Fitting a nanobody to a RelE/ParE family toxin

The surface we are looking at has two parts: the face of a helix, with hydrophobic side chains set among polar ones, and a neighboring beta strand with the loop that leads into it. It belongs to a RelE/ParE family toxin from a type II toxin-antitoxin system of Enterobacterales, and the binder covering it was a nanobody. Every structure and every shift in binding described here was computed, and none was measured.

The target sequence: MESMGIMGIKEAAHFIEALLLDAVKYLQEAPERYRFNPVLADFGLRVRERHDQKRGYRILYEIREHSIYILLILHKRQDLLTALYRHQMLK

The starting nanobody: EVQLVESGGGVVQPGGSLRLSCAASGFTLNSFMMHWVRQAPGKGPEWVSSIFSVSGGTLYADSVKGRFTISRDNSKNTLYLQMNSLRPEDTALYYCARTDGFIIPPGPNPEDYDYSSQGTLVTVSS

Structure prediction before any mutation:
Amino acid sequence: MESMGIMGIKEAAHFIEALLLDAVKYLQEAPERYRFNPVLADFGLRVRERHDQKRGYRILYEIREHSIYILLILHKRQDLLTALYRHQMLK
Amino acid sequence: EVQLVESGGGVVQPGGSLRLSCAASGFTLNSFMMHWVRQAPGKGPEWVSSIFSVSGGTLYADSVKGRFTISRDNSKNTLYLQMNSLRPEDTALYYCARTDGFIIPPGPNPEDYDYSSQGTLVTVSS
Repeated sequence: MESMGIMGIKEAAHFIEALLLDAVKYLQEAPERYRFNPVLADFGLRVRERHDQKRGYRILYEIREHSIYILLILHKRQDLLTALYRHQMLK
Repeated sequence: EVQLVESGGGVVQPGGSLRLSCAASGFTLNSFMMHWVRQAPGKGPEWVSSIFSVSGGTLYADSVKGRFTISRDNSKNTLYLQMNSLRPEDTALYYCARTDGFIIPPGPNPEDYDYSSQGTLVTVSS
């Protein structure tokens, strides 16, 4: 795999994993700590959202029994609905 | 075809050590978040440890923190669990497992993992 610029695929994965490692302490201690995302709640989805203030990213997750599923990680400036439509409509 | 084959189980005295191995085939180990899970006799599964795909960042259950170490050797496509200072309560069937995407443990439910090994028995007994 080759890097394609300022942040290649490998650097992006490393950055995402760092976000998650920082979040793990809080999420494992209290999975229900963060509120439901109101946009997704309007679609009947029970998806919670943690903000990583230092890095400016939003972590969208759900709780399934005893596990925390990381669904999406977005920069604070990205539009959630646009990201979801791009993924679903193009596939 | 994806396969996970574990080894290294056995009988050991309290305070002893064992190293478990989990050889992966059909996929590249460092492309997935990998886990060790154990199931003691008569109990449900208990998550033990995880390793992130690219960074190699590690997570541990409180019950094993400081005693167990998860690691991997990407050149051999093999996951490891070094178990030190073993206690009778560590007696269990140990297996390795893979998830698709990022799932923050503990998630002992078999449906959380897309592939799991058969398991190797570890018995800690005097």

Numbering runs sequentially along each chain, with no antibody scheme. At the start, nanobody residues 52 to 55 gathered around E17 of the target helix, while the long CDR3 loop, through residues 102 to 112, followed the target strand. Each candidate was made from the best design so far, which I will call the baseline, and compared with it.

We begin with S53A+P106I. Nanobody S53 hydrogen bonded to target E17 through both backbone and side chain, and P106 only grazed target S67. This candidate scored far above the start and became the baseline, carrying both changes forward. A53 kept just the backbone bond. I106 settled against target Q28, P31, H66, S67 and I68, and both it and its neighbor G107 paired with the backbone of target H66. Filling that site seems the likelier source of the gain, though this candidate alone could not separate the two changes.

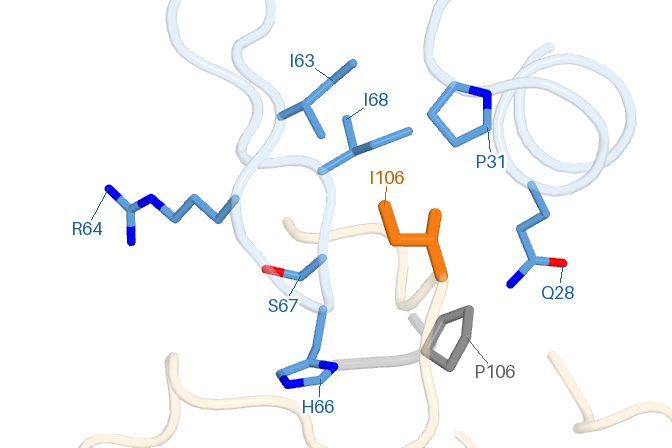
P106I, with the old side chain in gray, the new one in orange and target residues, including Q28, P31, H66 and I68, in blue. The close-ups each come from a single predicted structure, whose polar contacts are dashed; the description keeps to bonds found in a majority of the models.

Next came I104V, shortening a side chain that rested on target V24 and Q28 while its backbone bonded to target I68. The score was essentially unchanged, and the baseline stayed. The nanobody shifted, placing V104 against target L20 and I70 with a backbone bond to I70. One hydrophobic seat had apparently been exchanged for a comparable one.

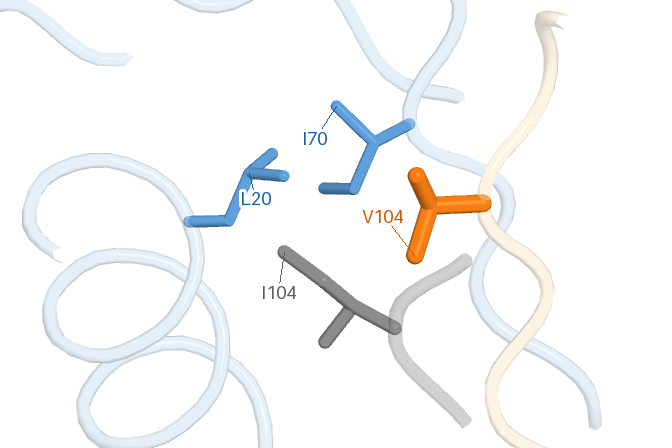
I104V near target L20 and I70, with the old binder overlaid on the new pose.

I103A+I104V repeated that change and also trimmed nanobody I103, which lay against target S67 and Y69. The pair was computed to be strongly unfavorable. A103 still reached Y69 but no longer S67, and V104 kept the backbone bond to target I68. Since the valine alone had been neutral, the alanine was implicated, at least in this combination, perhaps because a methyl group covered too little of the strand.

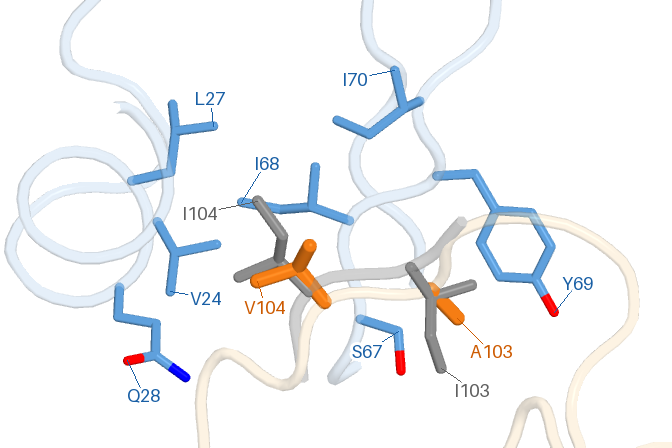
I103A+I104V beside target V24, Q28 and S67 through I70.

In I104V+I106P, the valine came with a return to proline at 106, where isoleucine had bridged from target Q28 and P31 across to H66, S67 and I68. It scored far below the baseline. P106 merely brushed S67, and the backbone bond to H66 was gone. Set beside I104V alone, this pointed to position 106: proline lacks both the reach of isoleucine and a backbone NH to donate.

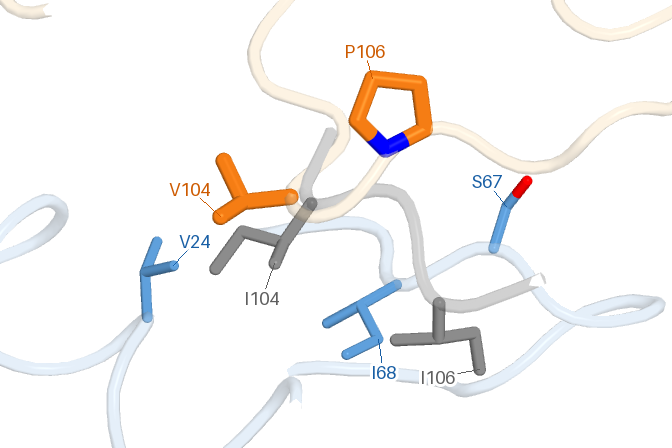
I104V+I106P near target V24, S67 and I68, with the old binder overlaid on the new pose.

G107Y put an aromatic ring on a glycine whose backbone bonded to target H66. By the score it was far inferior. The tyrosine leaned on H66, but the backbone bond disappeared, as did the contact of nanobody I106 with target Q28 and a salt bridge from nanobody D112 to target R64. The bulky ring may have kept the two backbones from pairing.

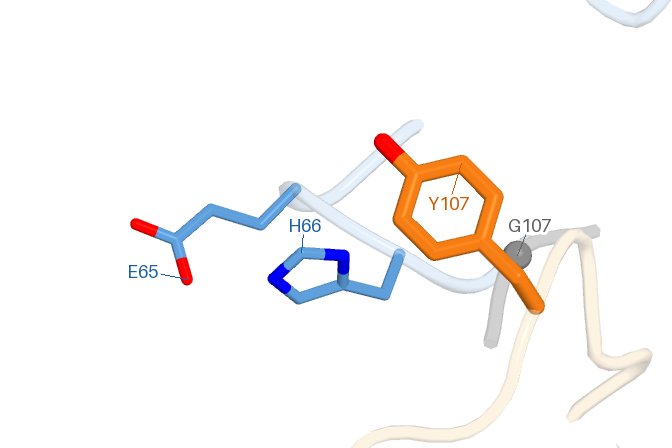
G107Y next to target E65 and H66.

F52K+P108H changed both ends of the interface. Nanobody F52 covered target E17, L20 and L21, whereas P108 had only a glancing contact with target H66. The candidate scored far below the baseline. No reliable pose emerged, so there were no new contacts to interpret. Placing a charge over two leucines was a plausible cost, but neither change was isolated.

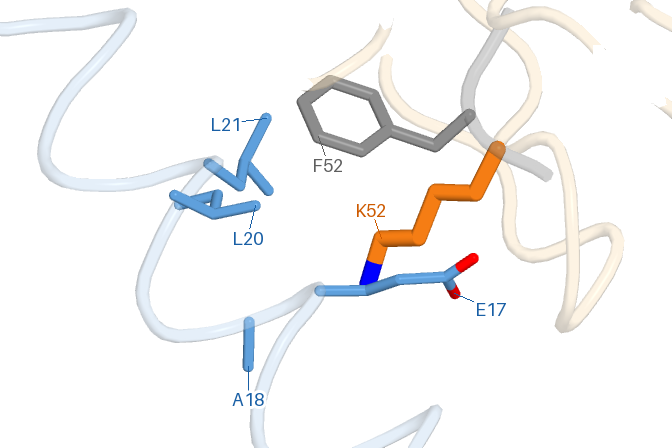
F52K with target E17, A18, L20 and L21.

What about N109R, at an asparagine that sat against target H66? It came out level with the baseline and was not kept. R109 made a hydrogen bond to H66 involving the backbone, while nanobody D112 lost packing with target R64 and a bond to target S67. Gain and loss may have cancelled.

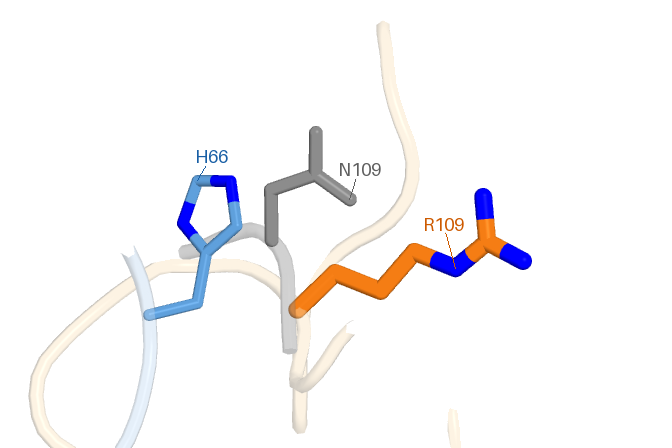
N109R beside target H66.

F52R+I106S made two hydrophobic residues polar: the phenylalanine over target E17, L20 and L21, and the isoleucine lodged by target P31 and I68. The computed effect was highly unfavorable. The complex could not be modelled with confidence, so contacts offer no explanation, although stripping nonpolar surface from two sites would be expected to weaken binding.

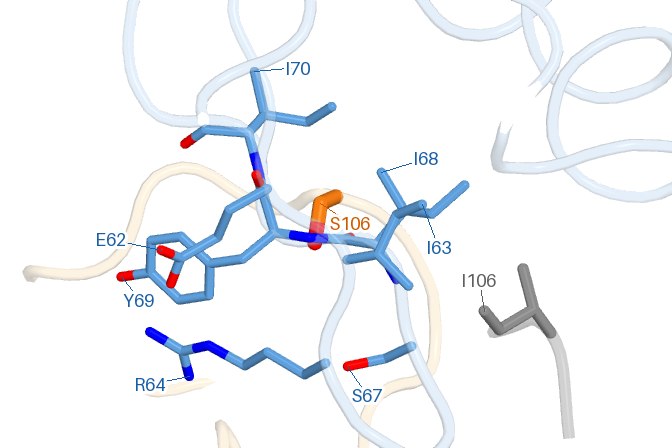
I106S near target I63, S67 and I68, with the variant overlaid on the earlier design's pose.

With I103F+I106H, rings replaced the isoleucine on target S67 and Y69 and the one spanning target Q28, P31 and H66 through I68. This was much inferior by the score. Yet F103 kept the same partners, and H106 kept all but Q28, including the backbone bond. Nanobody D112 also lost packing with target R64. Such small differences hardly explain so large a drop; either ring may have fitted poorly.

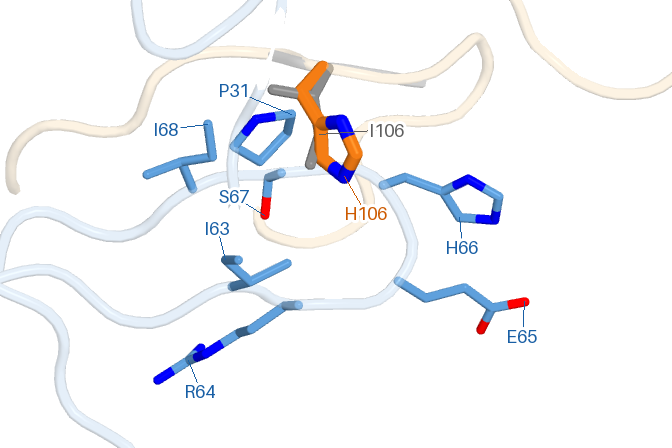
I106H among target P31, H66, S67 and I68.

Then F52R was tried alone, replacing the ring that lay across target E17, L20 and L21. It scored far below the baseline. The arginine left that patch and hydrogen bonded to target Q28. Nanobody A53 lost its backbone bond to E17, and V54 lost contact with target A13 and H14. I infer that the phenylalanine both covered the leucines and held its own loop against the helix.

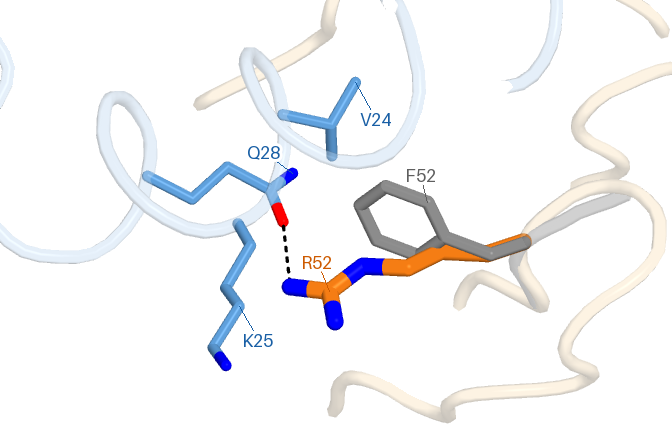
F52R near target V24, K25 and Q28, with the old binder overlaid on the new pose.

F102G removed another ring, from a residue that contacted target I16, E17, L20 and I70 and paired with the I70 backbone. The score hardly moved, and the baseline stood. G102 had no lasting contact, and nanobody I104 lost its former partners as the pose shifted. Meanwhile nanobody W47 and Y60 reached target Q28, and L59 met target L21. That rearrangement may have made up for the missing ring.

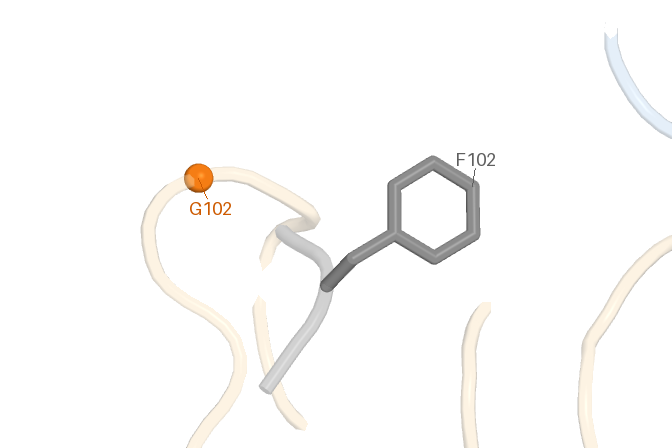
F102G, with the old binder overlaid on the new pose and no target residue near enough to draw.

G107N+N109S altered two neighbors of target H66, the glycine bonded to its backbone and the asparagine resting against it. The pair was computed to be about neutral and was not carried forward. N107 preserved the backbone bond and added packing on H66, while S109 made no consistent contact. So position 107 could accept a side chain, possibly provided that the backbone pairing survived, as it had not with tyrosine.

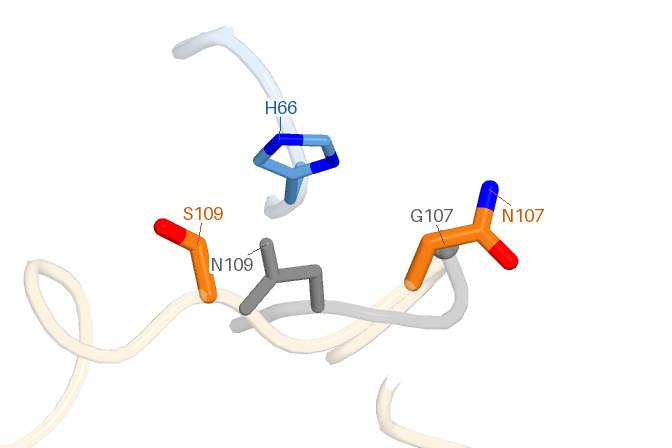
G107N+N109S around target H66.

F102R brought a charged side chain to the site among target I16, E17, L20 and I70. It scored below the baseline. R102 kept the backbone bond to I70 but turned to target Y69, packing and hydrogen bonding there, and gave up the helix contacts. Unlike glycine, it brought no shift in pose, which may be why the loss of the ring went uncompensated.

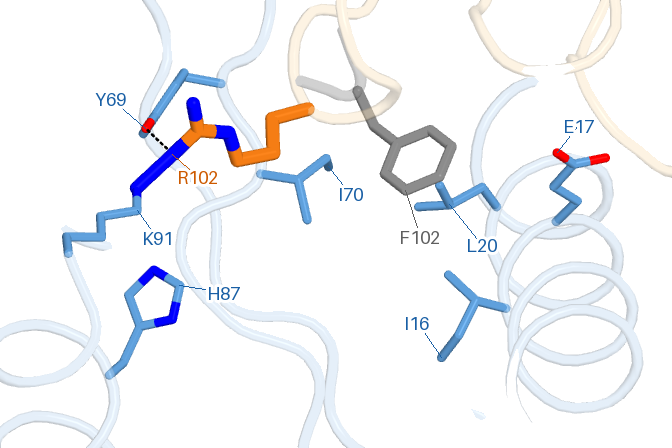
F102R with target I16, E17, L20, Y69 and I70.

G107E+P108E placed two glutamates by target H66, where the glycine had a backbone bond and the proline a faint contact. This was computed to be unfavorable. E107 retained the bond and packed against H66, and E108 added a hydrogen bond to it, so the local contacts do not account for the result. Two negative charges near target E65, or the loss of proline's stiffness, could have been responsible.

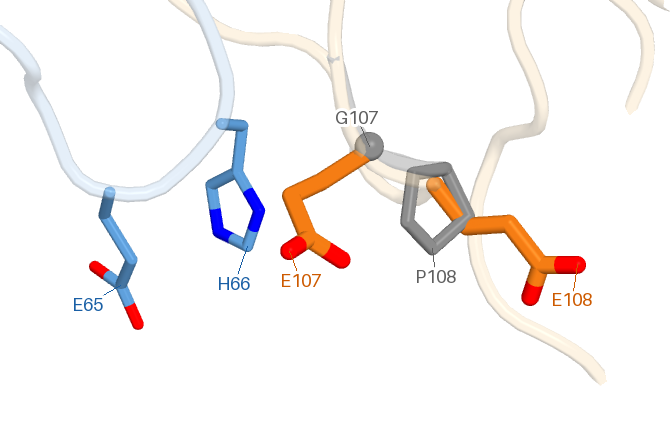
G107E+P108E alongside target E65 and H66.

I104N swapped in a polar side chain of similar size where isoleucine touched target V24 and Q28 and paired with the I68 backbone. The candidate was inferior by the score. N104 scarcely met I68, nanobody F102 lost its packing and backbone bond with target I70, and I103 came off target Y69. Given that valine had been tolerated, nonpolar character at 104 probably helped seat this stretch of the loop.

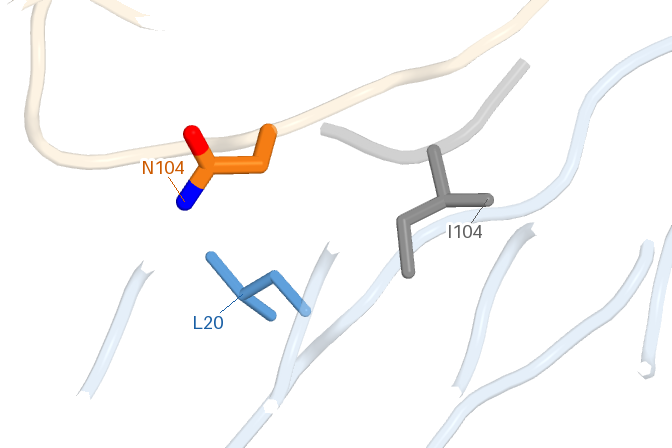
I104N near target L20, with the old binder overlaid on the new pose.

P105Q changed a proline whose backbone accepted a hydrogen bond from target Q28. It scored below the baseline. In a shifted pose, Q105 bonded to target S67 and lay against S67 and Y69, while nanobody F102 lost target I16, E17 and L20. The proline may have supported a loop shape worth more than the new polar contact.

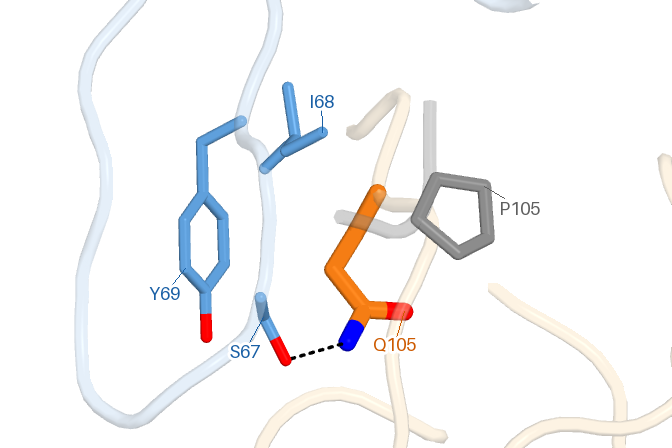
P105Q by target S67, I68 and Y69, with the old binder overlaid on the new pose.

I103P introduced a proline in place of the isoleucine lying on target S67 and Y69. It was superior by the score and became the baseline. The pose shifted, and P103 met target L71. Nanobody F102 gave up target I16 and E17 and its backbone bond to I70, but nanobody W47, V54 and L59 gained packing on target Q28, E17 and L21, respectively. Neither alanine nor phenylalanine here had been part of an improved candidate, so proline's restraint on the backbone may have mattered more than its size.

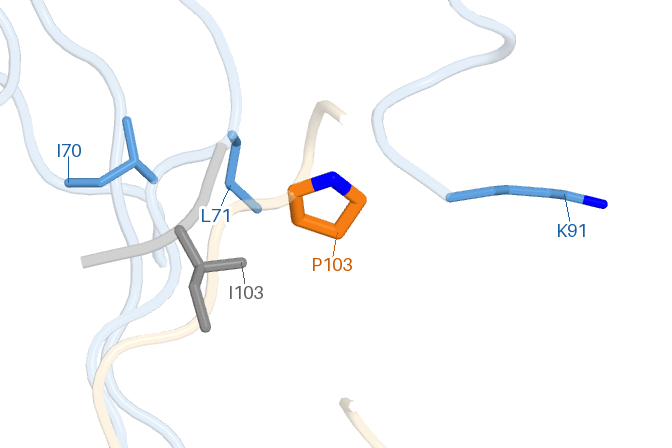
I103P near target I70, L71 and K91, with the old binder overlaid on the new pose.

That made S53A+I103P+P106I the best design overall. It scored far above the start, and its interface was predicted with confidence.

Its sequence: EVQLVESGGGVVQPGGSLRLSCAASGFTLNSFMMHWVRQAPGKGPEWVSSIFAVSGGTLYADSVKGRFTISRDNSKNTLYLQMNSLRPEDTALYYCARTDGFPIPIGPNPEDYDYSSQGTLVTVSS

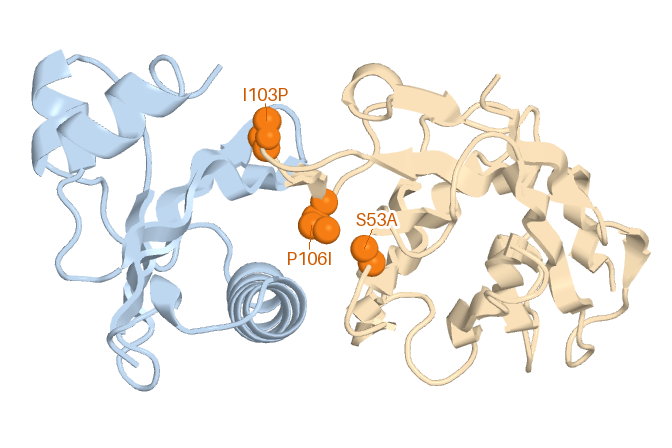
The whole final complex, with the target in pale blue, the binder in pale orange and the side chains that differ from the start as orange spheres.

So what did this target want from a binder? On the helix, the predictions favored an aromatic side chain at nanobody position 52 over target L20 and L21, with hydrogen bonds from the backbone of nanobody residues 53 to 55 and the S55 side chain converging on target E17. Alanine served at 53, though its own contribution was never isolated. Nanobody W47, L59 and Y60 extended the coverage toward target Q28.

Along the strand, they favored a nonpolar, conformationally restrained loop able to pair backbone to backbone: prolines at nanobody positions 103 and 105, a branched hydrophobic residue at 104, and isoleucine at 106. In the final pose, I104 paired with target I70 and lay against L20, while I106 paired with target I68 and lay against V24. Nanobody F102 covered a hydrophobic patch but had been dispensable when the pose adjusted, and position 109 was tolerant.

The predictions argued against positive charge at nanobody positions 52 and 102, a polar residue at 104 or 105, proline at 106, a bulky ring at 107, and paired acids at 107 and 108. Above all, they favored keeping the target's hydrophobic surface covered and its strand paired, and a new hydrogen bond elsewhere seldom made up for losing either.